Side-chain swaps in an antibody Fv against a GFA family protein

The target is a GFA family protein from Enterobacteriaceae: MDIKLSGGCLCGLIRFTAINPVSTHSCSCDKCQKHSGCQTAVWLEFHSADVEWTGEGGIPSLYRSSETSSRAFCPRCGSSMGAIDDAPVTALLSGAFDHNECLIFSPQSHSFQDMKPDWWRKIMPDTAS

The starting Fv, with VH and VL each numbered sequentially: VH: QVQLVQSGAEVKKPGSSVKVSCKASGYTFTDFAIHWVRQAPGQGLEWMGWIQIYNGDTQYNEKFKGRVTITADKSTSTAYMELSSLRSEDTAVYYCARYGAKQNYWGQGTTVTVSS VL: DIQMTQSPSSLSASVGDRVTITCKASQNVYQYLAWYQQKPGKAPKSLISSAKNLASGVPSRFSGSGSGTDFTLTISSLQPEDFATYFCQQYWDITRTFGQGTKVEIK

All structures and changes in binding described here come from prediction, not measurement.

1. VH G100L is predicted to impair binding severely, and the complex cannot be modelled reliably. This CDR-H3 glycine lies just against target T54, G55 and E56. Leucine probably needs more room than that spot offers, so the starting design remains the current lead.

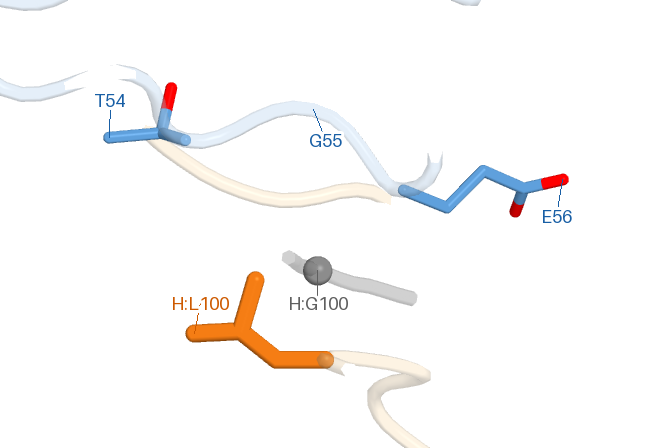
VH G100L beside target T54, G55 and E56, with the old side chain in gray, the new one in orange and target residues in blue. Throughout, dashed lines are the polar contacts of just the one model drawn; the text follows the consensus of the predictions, so the two can differ.

2. VH Y54W is predicted to improve binding. In CDR-H2, tyrosine rests against target R15 and D98. Tryptophan keeps both and also reaches target G12, while nearby VH Q52 gains a hydrogen bond to the backbone of target C11. The broader ring plausibly covers this patch better and helps seat the loop. This candidate becomes the current lead.

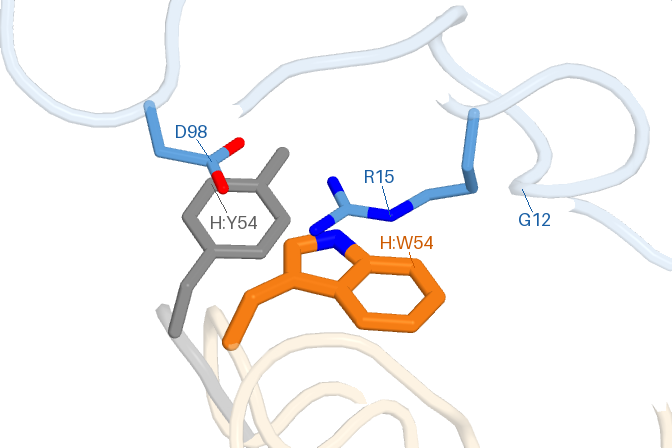
VH Y54W with target G12, R15 and D98.

3. With VH D31S + VL Y32R + VL R96Q, predicted binding is sharply reduced and no dependable pose emerges. The swaps remove the groups behind VH D31's salt bridge to target K4, VL R96's salt bridge to target E56, and VL Y32's ring contact with target L13 and G57. Any of these losses could matter.

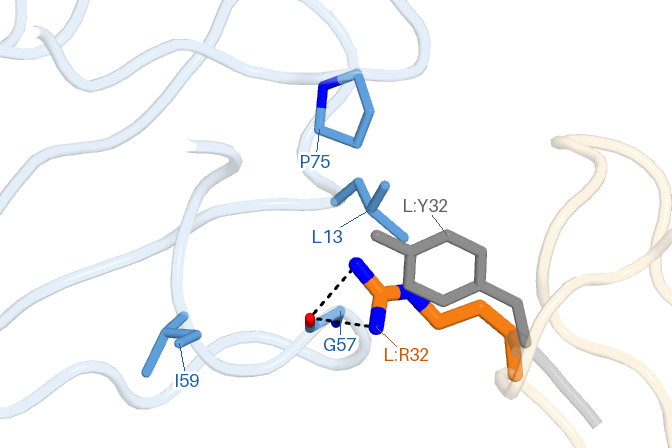
VL Y32R with target L13, G57, I59 and P75.

4. VL Y32N alone is predicted to weaken binding greatly, leaving the Fv's placement uncertain. Small, polar asparagine presumably cannot replace the CDR-L1 tyrosine's broad surface against target L13 and G57. The current lead keeps its tyrosine.

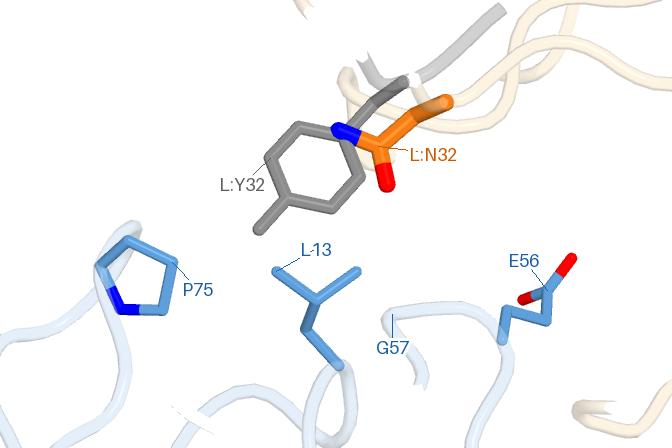
VL Y32N with target L13, E56, G57 and P75.

5. VH F32H + VH G100M + VL Y32H is predicted to impair binding heavily, with no trustworthy model of the complex. More polar histidines replace the rings facing target T54 and L13, and methionine adds bulk at the CDR-H3 glycine. Two of these positions have already proved sensitive individually, so the blame cannot be assigned.

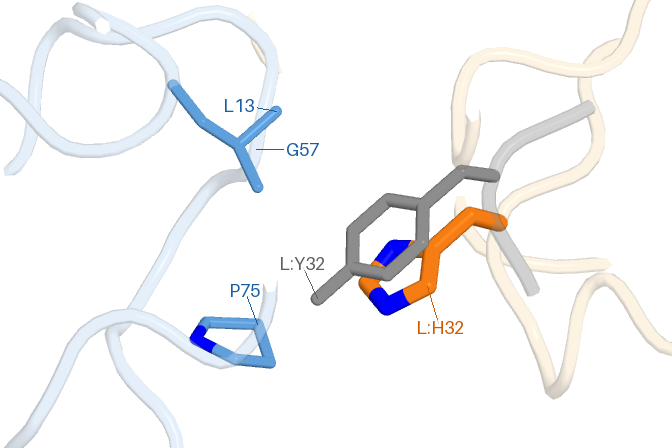
VL Y32H with target L13, G57 and P75.

6. Predicted binding is reduced for VH F32Y + VH W54Y + VH G56D. VH Y32 still meets target T54, and VH 56 makes no lasting contact as either residue. Returning to VH Y54 gives up target G12, and the hydrogen bond from VH Q52 to target C11 goes too. That mirrors candidate 2, making the reversion the likeliest cause.

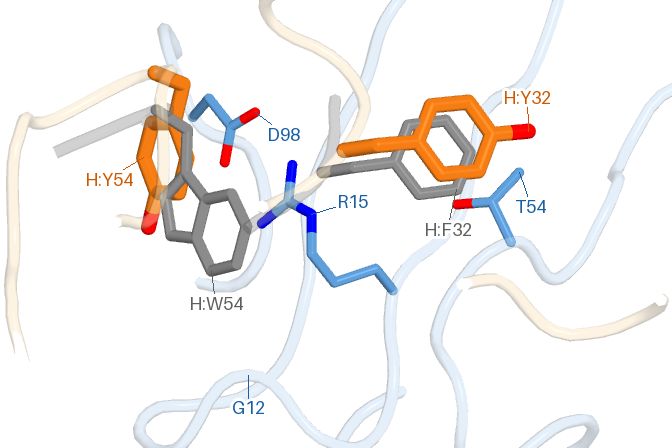
VH W54Y and VH F32Y with target G12, R15, T54 and D98.

7. VH Q52I is predicted to weaken binding drastically, and the pose becomes unreliable. Isoleucine has no side-chain amide to bond with the backbone of target C11, and its branched shape may also fit poorly there. The current lead retains glutamine.

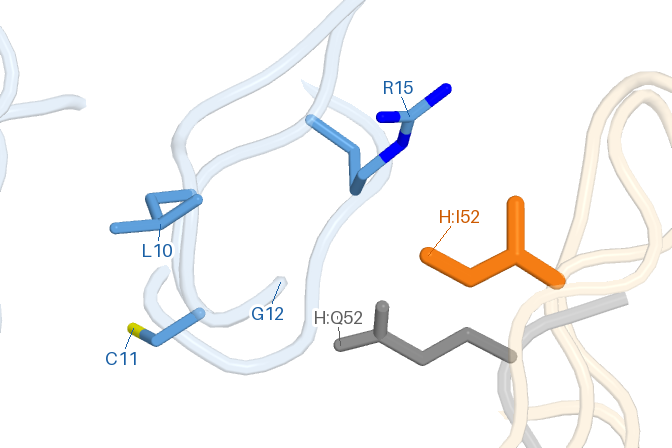
VH Q52I with target L10, C11, G12 and R15.

8. VH F32Y + VH W54Y + VL Y30W is predicted to impair binding. Neither ring at VL 30 engages the target consistently, and VH Y32 preserves the contact with target T54. As in candidate 6, target G12 and the bond to target C11 are lost, here along with VH D31's backbone hydrogen bond to target R15. Suspicion again falls on removing the tryptophan.

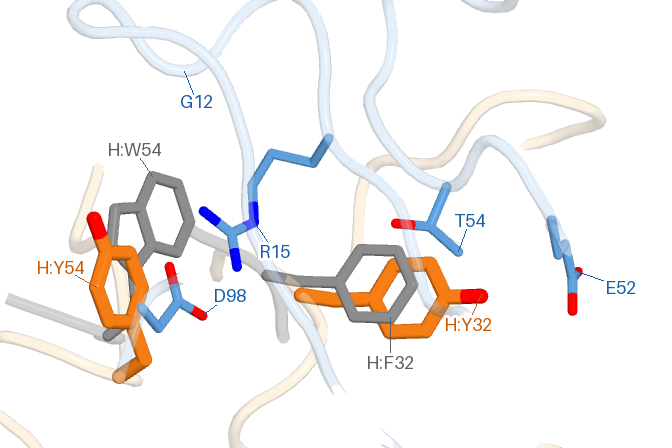
VH W54Y and VH F32Y with target G12, R15, E52, T54 and D98.

9. For VH F32G + VH W54Y + VH A101V, predicted binding is reduced. VH A101 pairs its backbone with that of target T54 and G55, whereas valine only skims the loop, perhaps held off by its branching. VH G32 no longer reaches target T54, and VH Y54 holds only target D98. VH D31 trades its salt bridge with target K4 for one with R15 and sits near the like-charged D98, suggesting a shifted fit.

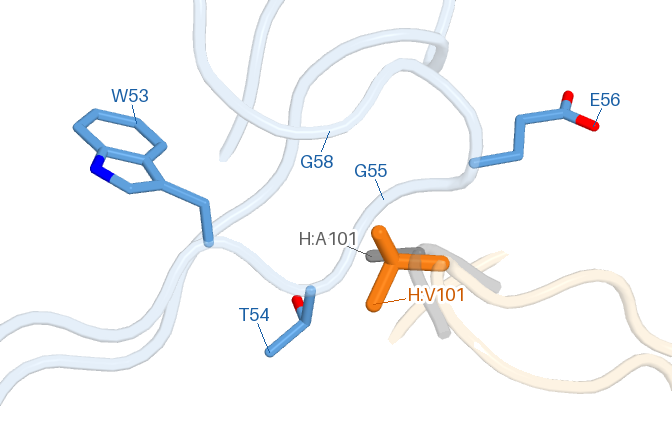
VH A101V with target W53, T54, G55, E56 and G58.

10. VH F32I + VL Y32L + VL Y91F is predicted to weaken binding. Isoleucine only grazes target T54, and leucine keeps target L13 but loses G57. VL F91 retains its contacts and adds target L13, while VL W92 loses a backbone hydrogen bond to target R76. The two aliphatic side chains seem to cover less than the rings they replace.

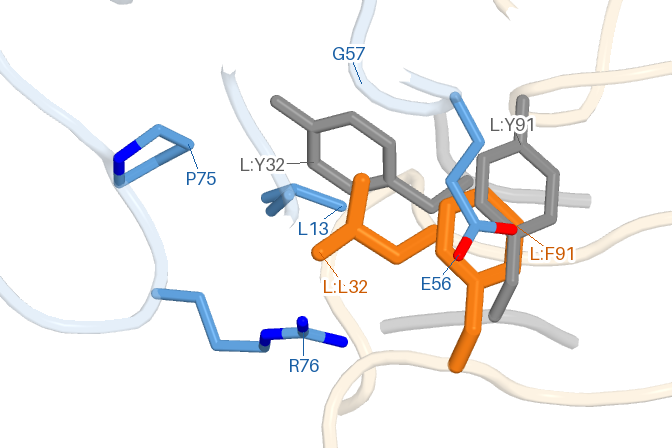
VL Y91F and VL Y32L with target L13, E56, G57, P75 and R76.

11. Predicted binding is improved by VH D31E + VH F32Y + VL I94E. The longer CDR-H1 acid keeps the salt bridge to target K4 and reaches T17, though the hydrogen bonds to target S6 and R15 drop out. VH Y32 stays against target T54, and VL E94 merely brushes target C11 and R76. The contacts do not clearly explain the gain, especially as VH W54 loses target G12. All three swaps enter the current lead.

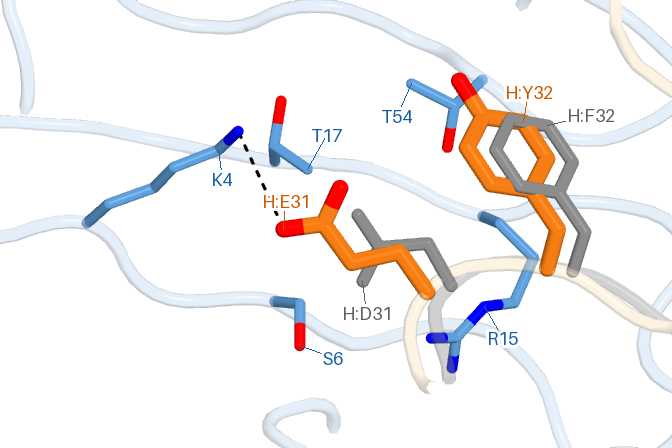
VH D31E and VH F32Y with target K4, S6, R15, T17 and T54.

12. VH Y99F + VL Y91R + VL E94I is predicted to strengthen binding. In CDR-L3, arginine keeps the tyrosine's contact with target E56 and adds a salt bridge to it, while its backbone bonds to target R76. VH F99 still lies against target E56, and the restored VL I94 settles against target R76. The new charge pair is an attractive explanation, though it is not tested alone. This is now the current lead.

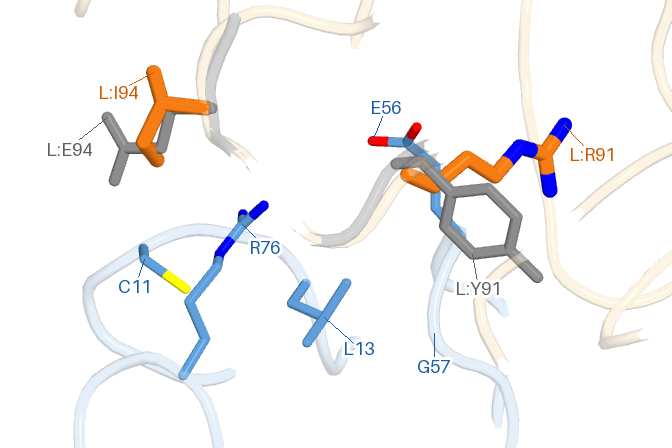
VL Y91R and VL E94I with target C11, L13, E56, G57 and R76.

13. Predicted binding is greatly reduced with VL Y32L + VL W92Y + VL R96S. Leucine loses target L13 and P75, and VL Y92 keeps target R76 but also lets go of P75. Serine cannot form the salt bridge to target E56, and the one from VL R91 disappears as well. A new hydrogen bond from VH H35 to target E56 apparently does not compensate.

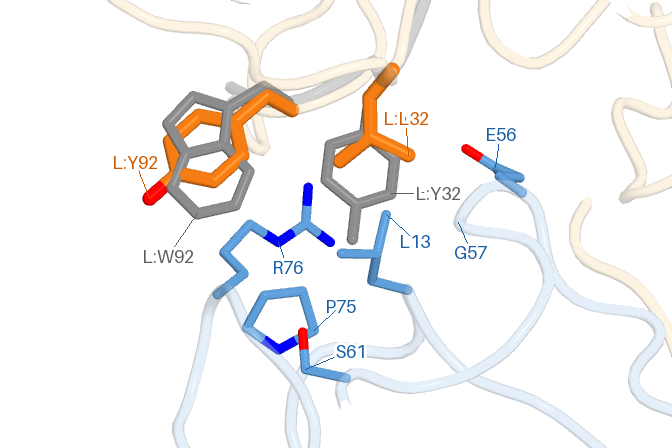
VL Y32L and VL W92Y with target L13, E56, G57, S61, P75 and R76.

14. VH W54Q + VH F99Y + VL R91P is predicted to impair binding substantially. Proline still touches target E56 and keeps the backbone bond to target R76, but has no charge for a salt bridge. Glutamine loses target R15, and VH Q52's bond to target C11 vanishes again. Since VH Y99 stays against target E56, the other two swaps look more responsible.

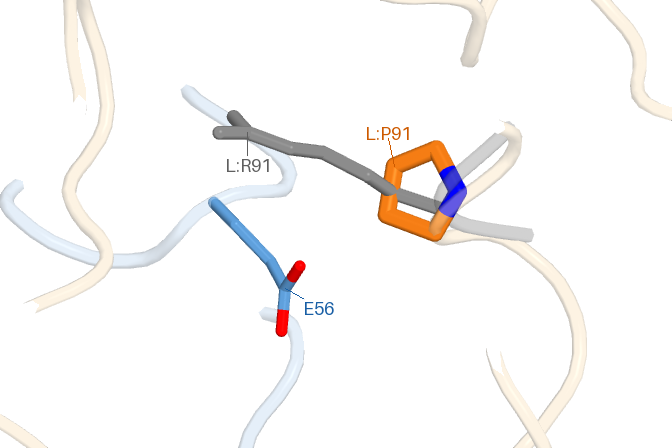
VL R91P with target E56.

15. VH T30K + VH G100H + VL Y32L is predicted to weaken binding considerably. Lysine, like threonine, makes only glancing contacts. Histidine presses against target T54, but VH A101 loses its backbone bond to that residue and VH F99 leaves target E56, as though the added bulk displaces CDR-H3. Leucine again gives up target L13 and P75.

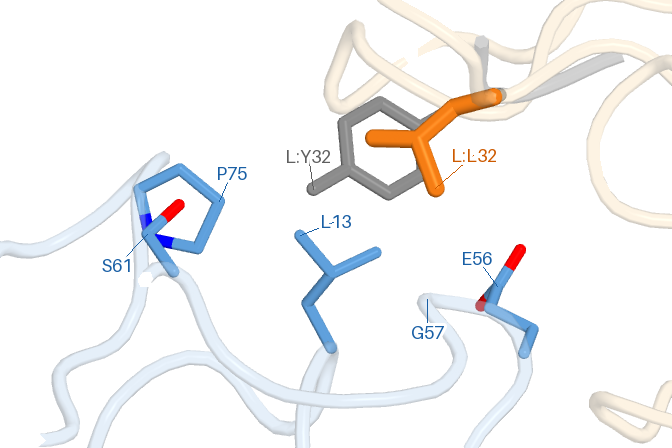
VL Y32L with target L13, E56, G57, S61 and P75.

16. With VH Y32I + VH G100H + VL D93N, predicted binding is much reduced and the pose is too uncertain to read contacts from. VL D93 has only marginal contact with target R76 in the current lead. Losing the ring against target T54 and crowding the neighbouring glycine site are the more plausible causes.

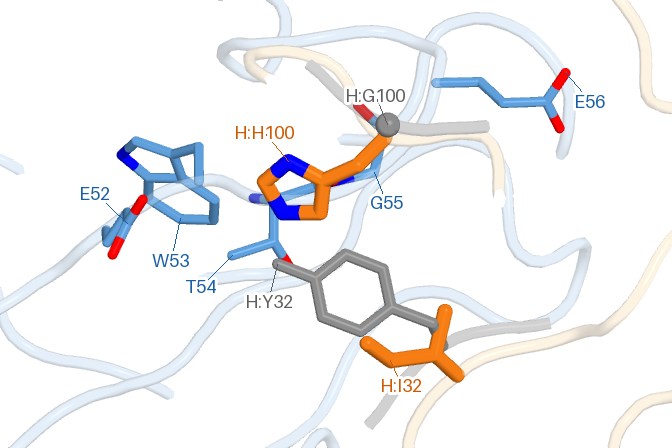
VH G100H and VH Y32I, laid onto the earlier design's pose, with target E52, W53, T54, G55 and E56.

17. VH F99L + VH G100D + VL Y32F is predicted to impair binding strongly. Leucine makes little contact with target E56, aspartate puts a negative charge near that same acid, and VL R91 loses its salt bridge to it. VL F32 keeps target L13, G57 and P75, which points toward the CDR-H3 swaps without proving the tyrosine hydroxyl dispensable.

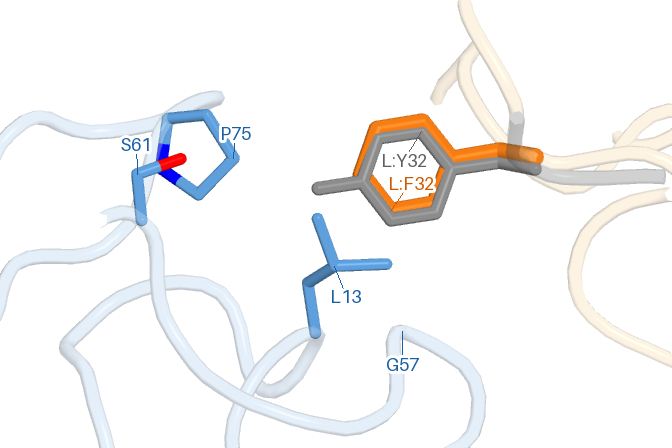
VL Y32F with target L13, G57, S61 and P75.

Candidate 12 is the best design overall, with a confidently modelled interface and predicted binding much improved over the start. It carries VH D31E + VH F32Y + VH Y54W + VH Y99F + VL Y91R.

Its sequence is: VH: QVQLVQSGAEVKKPGSSVKVSCKASGYTFTEYAIHWVRQAPGQGLEWMGWIQIWNGDTQYNEKFKGRVTITADKSTSTAYMELSSLRSEDTAVYYCARFGAKQNYWGQGTTVTVSS VL: DIQMTQSPSSLSASVGDRVTITCKASQNVYQYLAWYQQKPGKAPKSLISSAKNLASGVPSRFSGSGSGTDFTLTISSLQPEDFATYFCQQRWDITRTFGQGTKVEIK

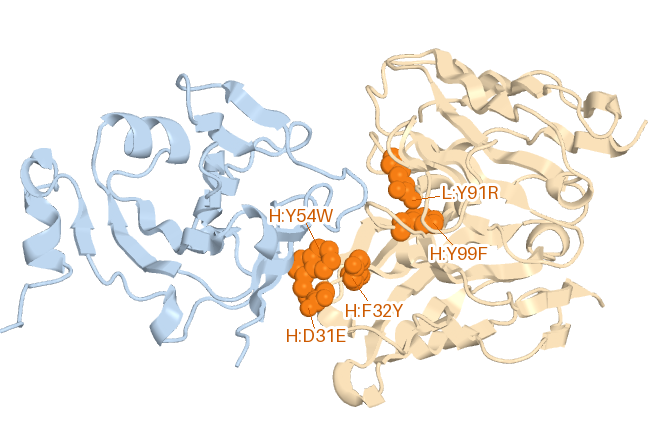
The whole final complex, with the target in pale blue, the binder in pale orange and side chains that differ from the start as orange spheres.

The predictions favor a binder that fits closely around the target's T54 to G57 loop. Target E56 is met by arginines at VL 91 and 96 and an aromatic ring at VH 99. Small residues, VH G100 and A101, appear to let the two backbones pair, with another ring at VH 32 against target T54. On the light-chain side, VL Y32 covers target L13, G57 and P75, while VL W92 and I94 meet target R76. On the heavy-chain side, the models favor tryptophan at VH 54 against target R15 and D98, glutamine at VH 52 for the backbone of target C11, and an acid at VH 31 for target K4.

Single swaps give the clearest predicted warnings: avoid bulk at VH 100, a small polar residue at VL 32, loss of the amide at VH 52, and a smaller ring at VH 54. Combined swaps also argue, less directly, against removing the arginines around target E56 or replacing the interface rings with aliphatic side chains.